Side-chain replacements in an antibody Fv against a Flavobacterium DUF721 protein

The target, a DUF721 domain-containing protein from an unclassified Flavobacterium (possibly a single domain of it): MKRFNDDYSISDVMKEFIKTSNLEKGLNEVQVKELWGSLMGPTIANYTTQIDFHRNILYVALNSAVLKQELLLGKQKIIDLFNKELGKELVKDLIFR

The starting Fv: VH: EVHLQQSGPELVKPGASVKMSCKTSGYTFDRYELHWMKQSHGKSLEWIGGINPEFNIITYNQKFKVRATLTVGRSSSTAYMDLRSLTSEDSAVYYCVRLGNIVTKSKDVWGAGTTVTVSS VL: DIVLTQSPGSLTVSLGQRATISCRASESLDGGGYNYLHWYQQKPGQSPKLLIYRISNLAFGIPARFNGSGSGTDFALTINPVEADDVATYFCQQRHGDSMTFGGGTKLEIK

Binder residues carry H: or L: for the heavy or light chain, target residues have no prefix, and numbering is sequential along each chain. All structures and binding effects here were computed, not measured.

The site was largely helical. At the start, H:F55 lay against a hydrophobic patch of M40, I44, L71 and I78, with H:E54 salt-bridged to neighboring K77. H:E33 hydrogen-bonded to T43, CDR-H3 reached S38, and the light chain met K33, W36, Y47 and T48.

1. L:G33L and L:D98E replaced a glycine with no steady contact and an aspartate resting on Y47. The predicted effect on binding was strongly favorable, and both were kept. L:L33 packed against K33 and Q50 and made a backbone hydrogen bond to K33, while L:E98 made one to Y47. The leucine plausibly filled unused space, though the credit cannot be divided.

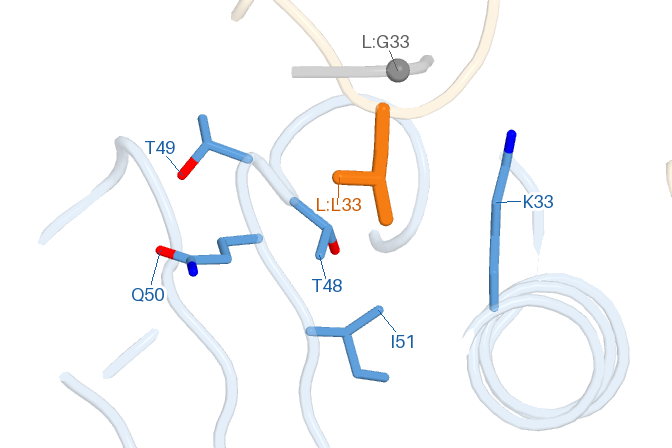
L:G33L beside K33, Q50 and I51, with the old side chain gray, the new one orange and target residues blue. The close-ups each come from a single predicted structure, whose polar contacts are dashed; some don't hold up in repeat predictions, and the text doesn't count them.

2. H:N101D changed an asparagine bonded to the S38 backbone. This variant was the stronger predicted binder and became the best design so far. The aspartate bonded to the S38 side chain, and H:R31 gained bonds to both that side chain and its backbone. A carboxylate accepts hydrogen bonds well and may have helped position the arginine.

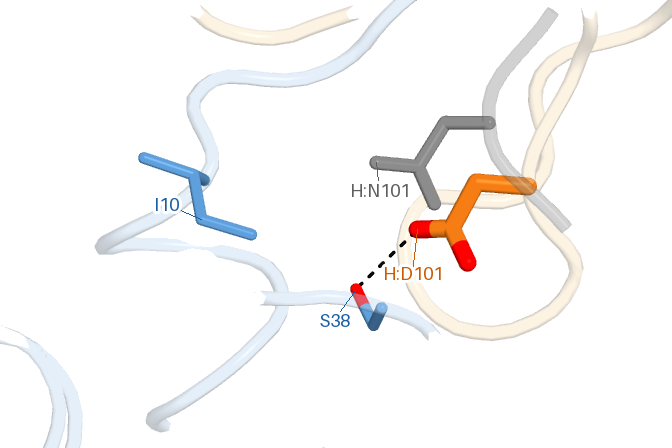
H:N101D with I10 and S38.

3. H:S106K and L:L33W replaced a serine grazing D7 and the leucine against K33, T48, Q50 and I51. In the prediction, the pair greatly underperformed the best design so far. The lysine found no partner, the tryptophan traded Q50 for W36, and H:R31 lost I10 and S38. The bulky ring may have disturbed the fit, but neither replacement was tested alone.

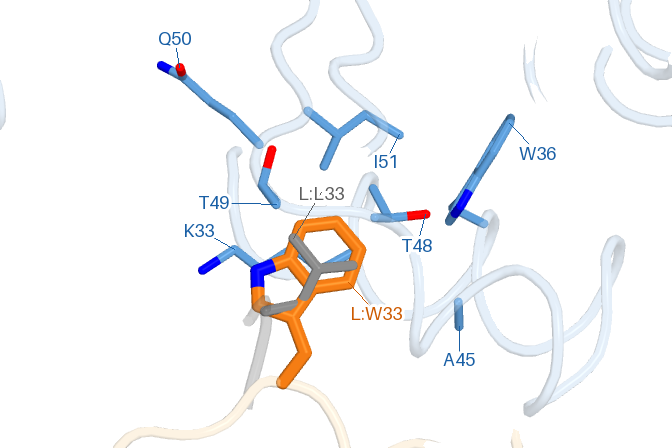
L:L33W among K33, W36, T48 and I51.

4. H:R31F and H:K107M replaced the arginine touching I10 and S38, and a lysine at the fringe of D6. Binding was predicted to be far looser, and the complex could not be modelled reliably. Phenylalanine cannot donate the arginine's hydrogen bonds to S38, which seems the likelier cause.

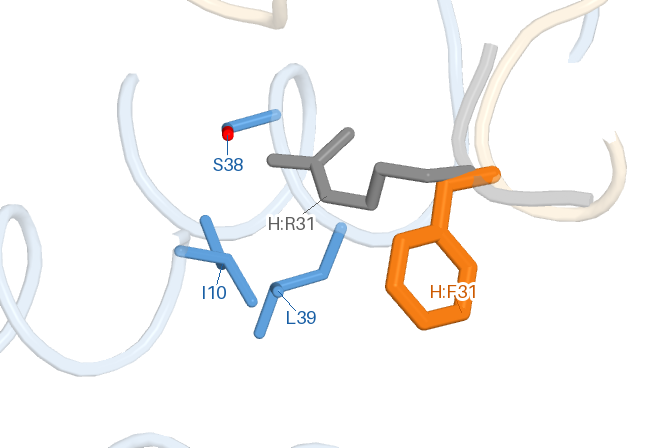
H:R31F laid onto the earlier design's pose, near I10, S38 and L39.

5. H:H35L and H:R98K altered a histidine brushing T43 and an arginine salt-bridged to D7. Predicted binding was a tie, and neither was kept. Neither new side chain held a contact, but H:T28 picked up a hydrogen bond to D7, perhaps offsetting the lost bridge.

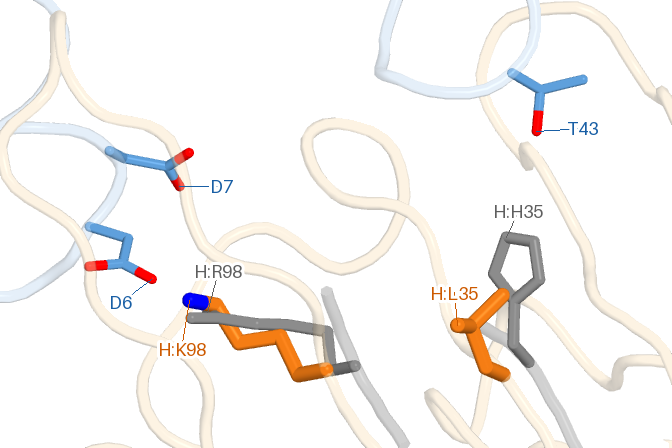
H:R98K and H:H35L with D6, D7 and T43.

6. H:I57W and H:S106R replaced an isoleucine on I44 and L67, and the serine near D7. Computed affinity was compromised. Yet the tryptophan added V66 and E70, and the arginine bonded to the backbone of D6 and Y8. Apart from H:R31 leaving I10, the contacts offered little explanation.

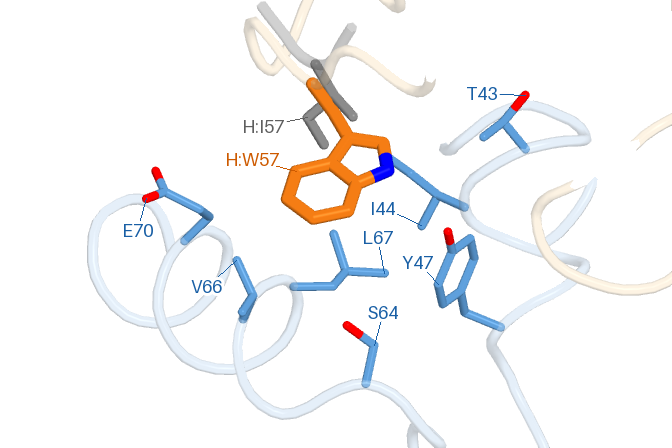
H:I57W near I44, V66, L67 and E70.

7. H:T59I changed a threonine that only skimmed T43. The predicted effect was null, so the threonine stayed. Isoleucine did pack against T43, but this small nonpolar contact apparently added little.

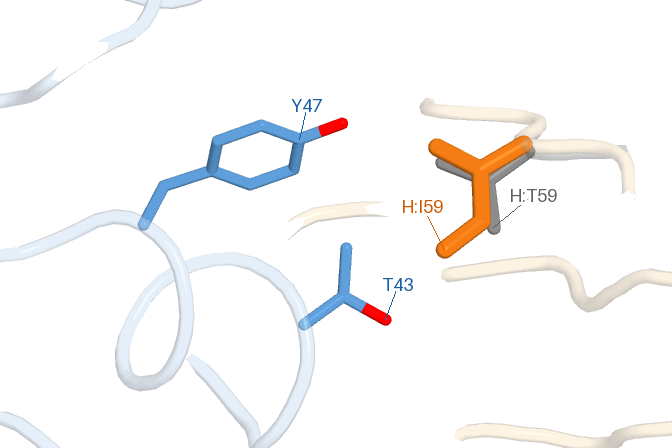
H:T59I with T43 and Y47.

8. H:R98K returned, now with H:L99R, replacing the partner of D7 and a leucine just reaching P42. The variant was predicted to be neither stronger nor weaker and was set aside. Neither new residue engaged the target steadily. This second tie suggested that the D7 salt bridge was dispensable.

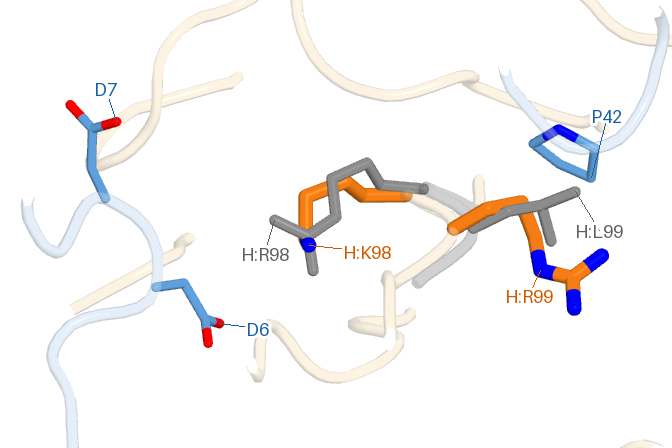
H:R98K and H:L99R with D6, D7 and P42.

9. H:N52W replaced an asparagine hydrogen-bonded to the M40 backbone. It fell far short of the best design so far in predicted binding, with no trustworthy placement on the target. An indole probably could neither fit so close to the main chain nor reproduce the amide's bond.

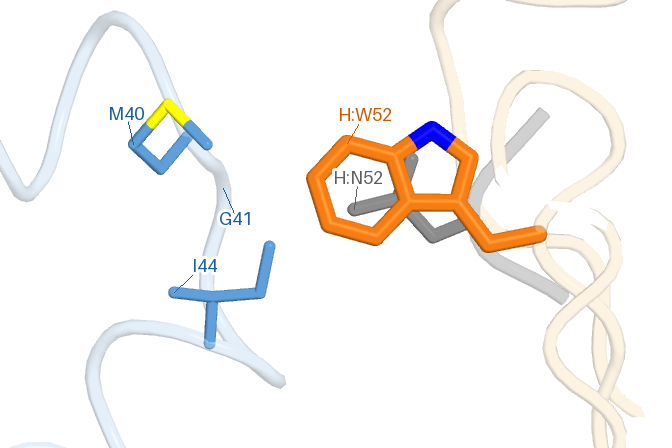
H:N52W beside M40, G41 and I44.

10. L:Y36R changed a tyrosine lying against N46. Modelled binding was on par with the best design so far, which stood. The arginine made no lasting contact, L:E98 lost its packing on Y47, and H:Y32 gained I10. The ring seemed to contribute little at this stage.

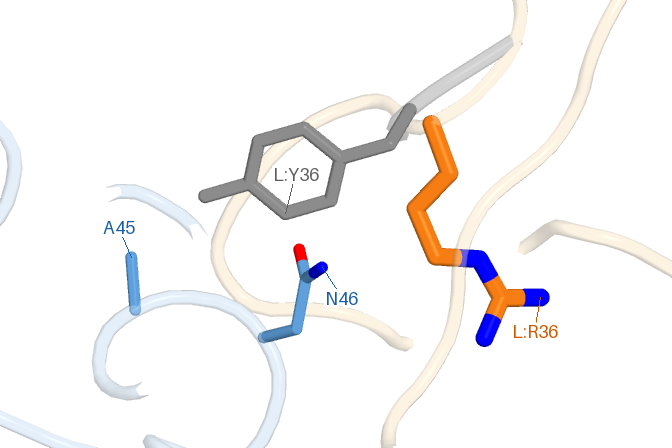
L:Y36R with A45 and N46.

11. H:T104R and L:Y34D replaced a threonine loosely near Y8, V13 and S38, and a tyrosine that packed on K33 and bonded to E34. The predicted advantage went to the best design so far. The aspartate lost both contacts, perhaps repelled by E34. The arginine took up I10, possibly displacing H:R31, which lost I10 and S38.

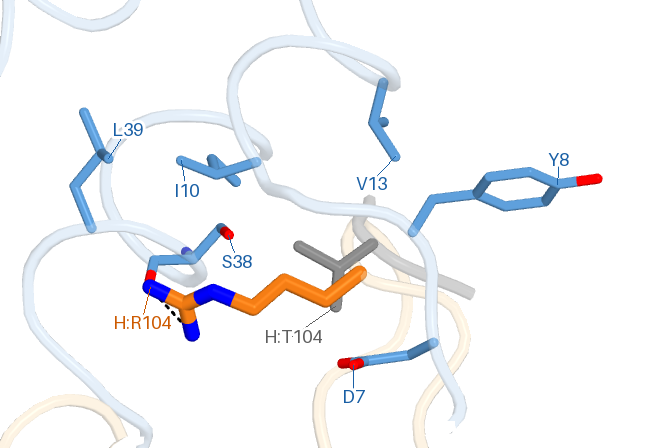
H:T104R near Y8, I10, V13 and S38.

12. H:L99H and L:G97K altered marginal contacts, the leucine with P42 and the glycine with N46 and Y47. Predicted affinity was conserved, and neither was adopted. The histidine had no steady partner, while L:K97 packed on Y47 and made a backbone bond to N46, evidently without net benefit.

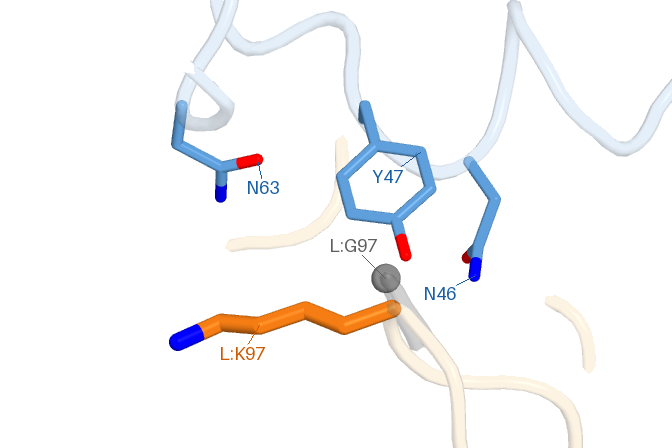
L:G97K with N46, Y47 and N63.

13. H:H35N and H:K105R replaced residues in slight contact with T43 and D6, respectively. The computed effect was unfavorable. The arginine reached F4 and the asparagine held nothing. H:R31 lost one S38 bond, H:E33 lost G41 and H:F55 lost I44, suggesting that the central contacts had loosened.

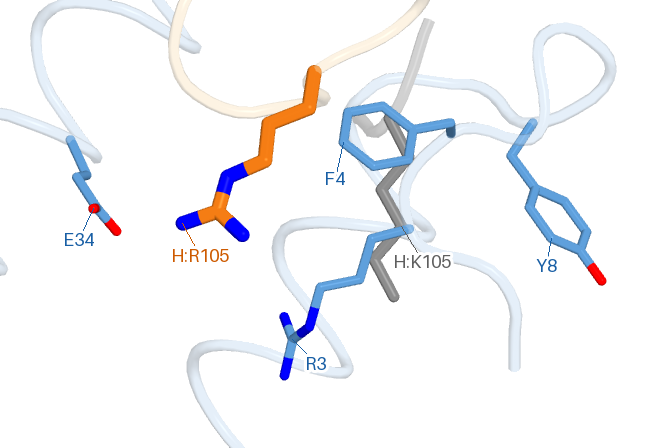
H:K105R near R3, F4 and Y8.

14. H:E33L and L:R54N replaced the glutamate that covered G41 to T43 and bonded twice to T43, and an arginine salt-bridged to E34. This was a much weaker predicted binder, with no dependable binding geometry. Leucine cannot accept those hydrogen bonds and asparagine carries no charge, so either loss could have been responsible.

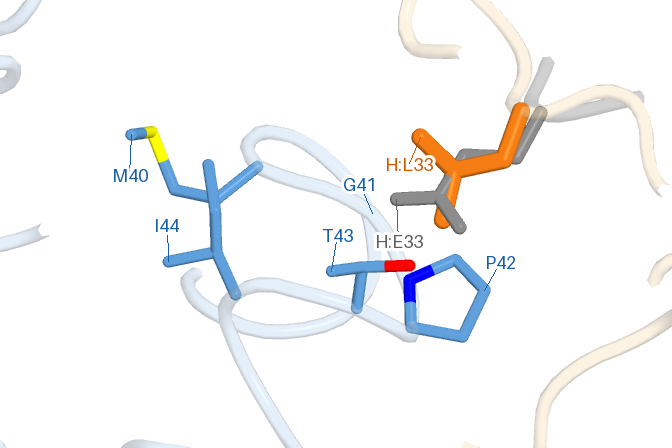
H:E33L laid onto the earlier design's pose, by G41, P42 and T43.

15. H:K105E and L:R95W replaced the lysine near D6 and an arginine that only grazed P42, T43 and N46. The pair was predicted to outperform the best design so far and took its place. The Fv shifted on the target. H:E105 packed on F4 and V13 and made a main-chain bond with F4, while L:W95 packed against all three of the arginine's neighbors. The broad ring probably suited that uncharged surface, although both replacements may have contributed.

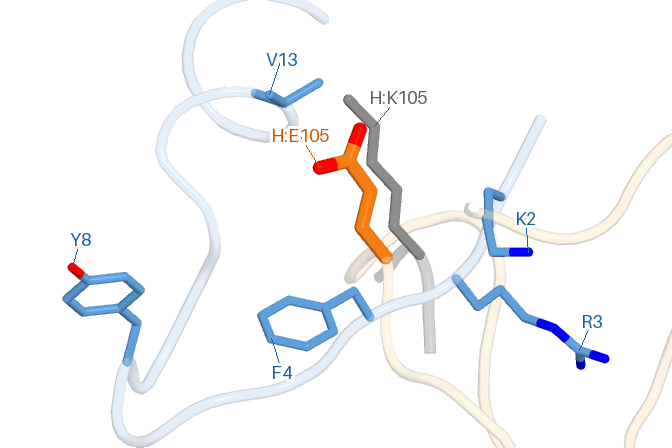
H:K105E with R3, F4 and V13.

16. H:K107G and L:W95H shrank a lysine now resting on F4 and the tryptophan over P42, T43 and N46. Binding was expected to be looser. Glycine lost F4, histidine kept only a light touch on its three neighbors, and H:R31 lost one S38 bond. Reduced packing at either position could account for it.

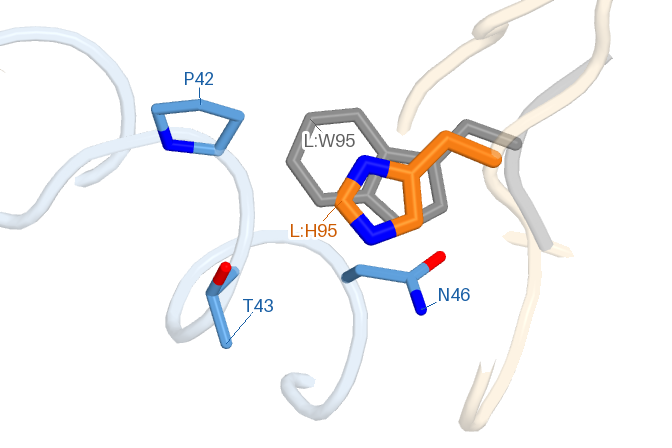
L:W95H with P42, T43 and N46.

17. H:F55Y and L:W95T changed the phenylalanine in the hydrophobic patch and the same tryptophan. The best design so far held a large predicted advantage, and the variant could not be placed with confidence. A hydroxyl may be costly to bury in that patch, and threonine is probably too small to cover the tryptophan's surface.

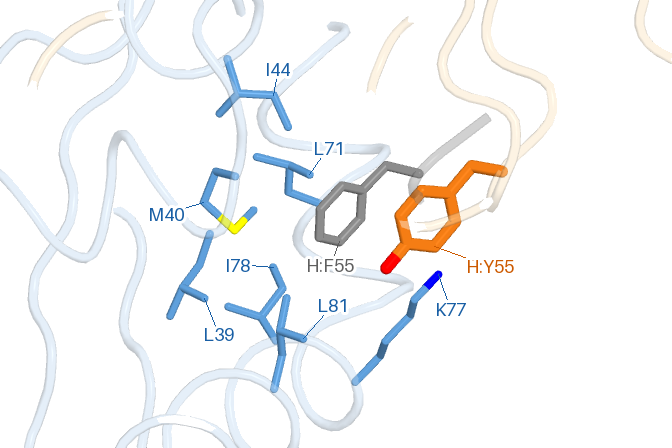
H:F55Y laid onto the earlier design's pose, among M40, I44, L71 and I78.

The best design overall was variant 15, carrying H:N101D, H:K105E, L:G33L, L:R95W and L:D98E. It was predicted to bind far better than the start, through a confidently modelled interface.

Its sequence: VH: EVHLQQSGPELVKPGASVKMSCKTSGYTFDRYELHWMKQSHGKSLEWIGGINPEFNIITYNQKFKVRATLTVGRSSSTAYMDLRSLTSEDSAVYYCVRLGDIVTESKDVWGAGTTVTVSS VL: DIVLTQSPGSLTVSLGQRATISCRASESLDGGLYNYLHWYQQKPGQSPKLLIYRISNLAFGIPARFNGSGSGTDFALTINPVEADDVATYFCQQWHGESMTFGGGTKLEIK

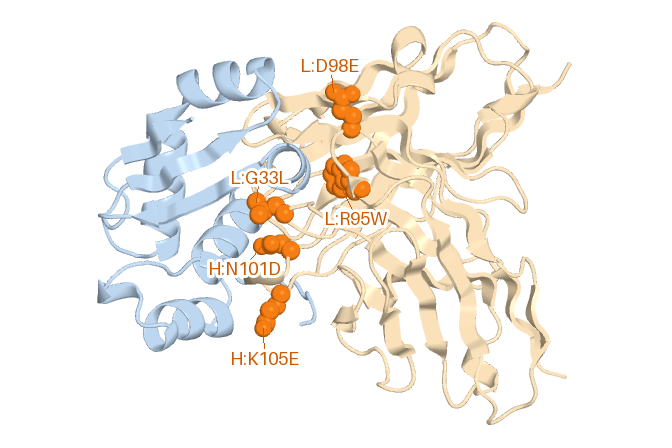
The final complex, with the target pale blue, the binder pale orange and side chains that differ from the start as orange spheres.

For this target, the predictions favored polar side chains along S38 to T43: H:R31 and H:D101 at S38, a compact H:N52 at the M40 backbone, and H:E33 at T43. Around them they favored close packing, with H:F55 in the hydrophobic patch, L:L33 and L:Y34 at K33, and a large aromatic, L:W95, over P42, T43 and N46. The final model also placed H:E105 and H:K107 on F4, and H:E54 and L:R54 in salt bridges with K77 and E34. Only the preferences at H:52 and H:101 rested on single replacements.

The predictions argued against hydrophobic replacements for H:R31, H:E33 or H:N52, tryptophan at L:33 or H:57, a hydroxyl at H:55, and smaller residues at L:34 or L:95, though most of these came paired with another change. The replacements tried at H:59, H:98, H:99, L:36 and L:97 made little computed difference, and extra contacts alone were no guarantee of better predicted binding.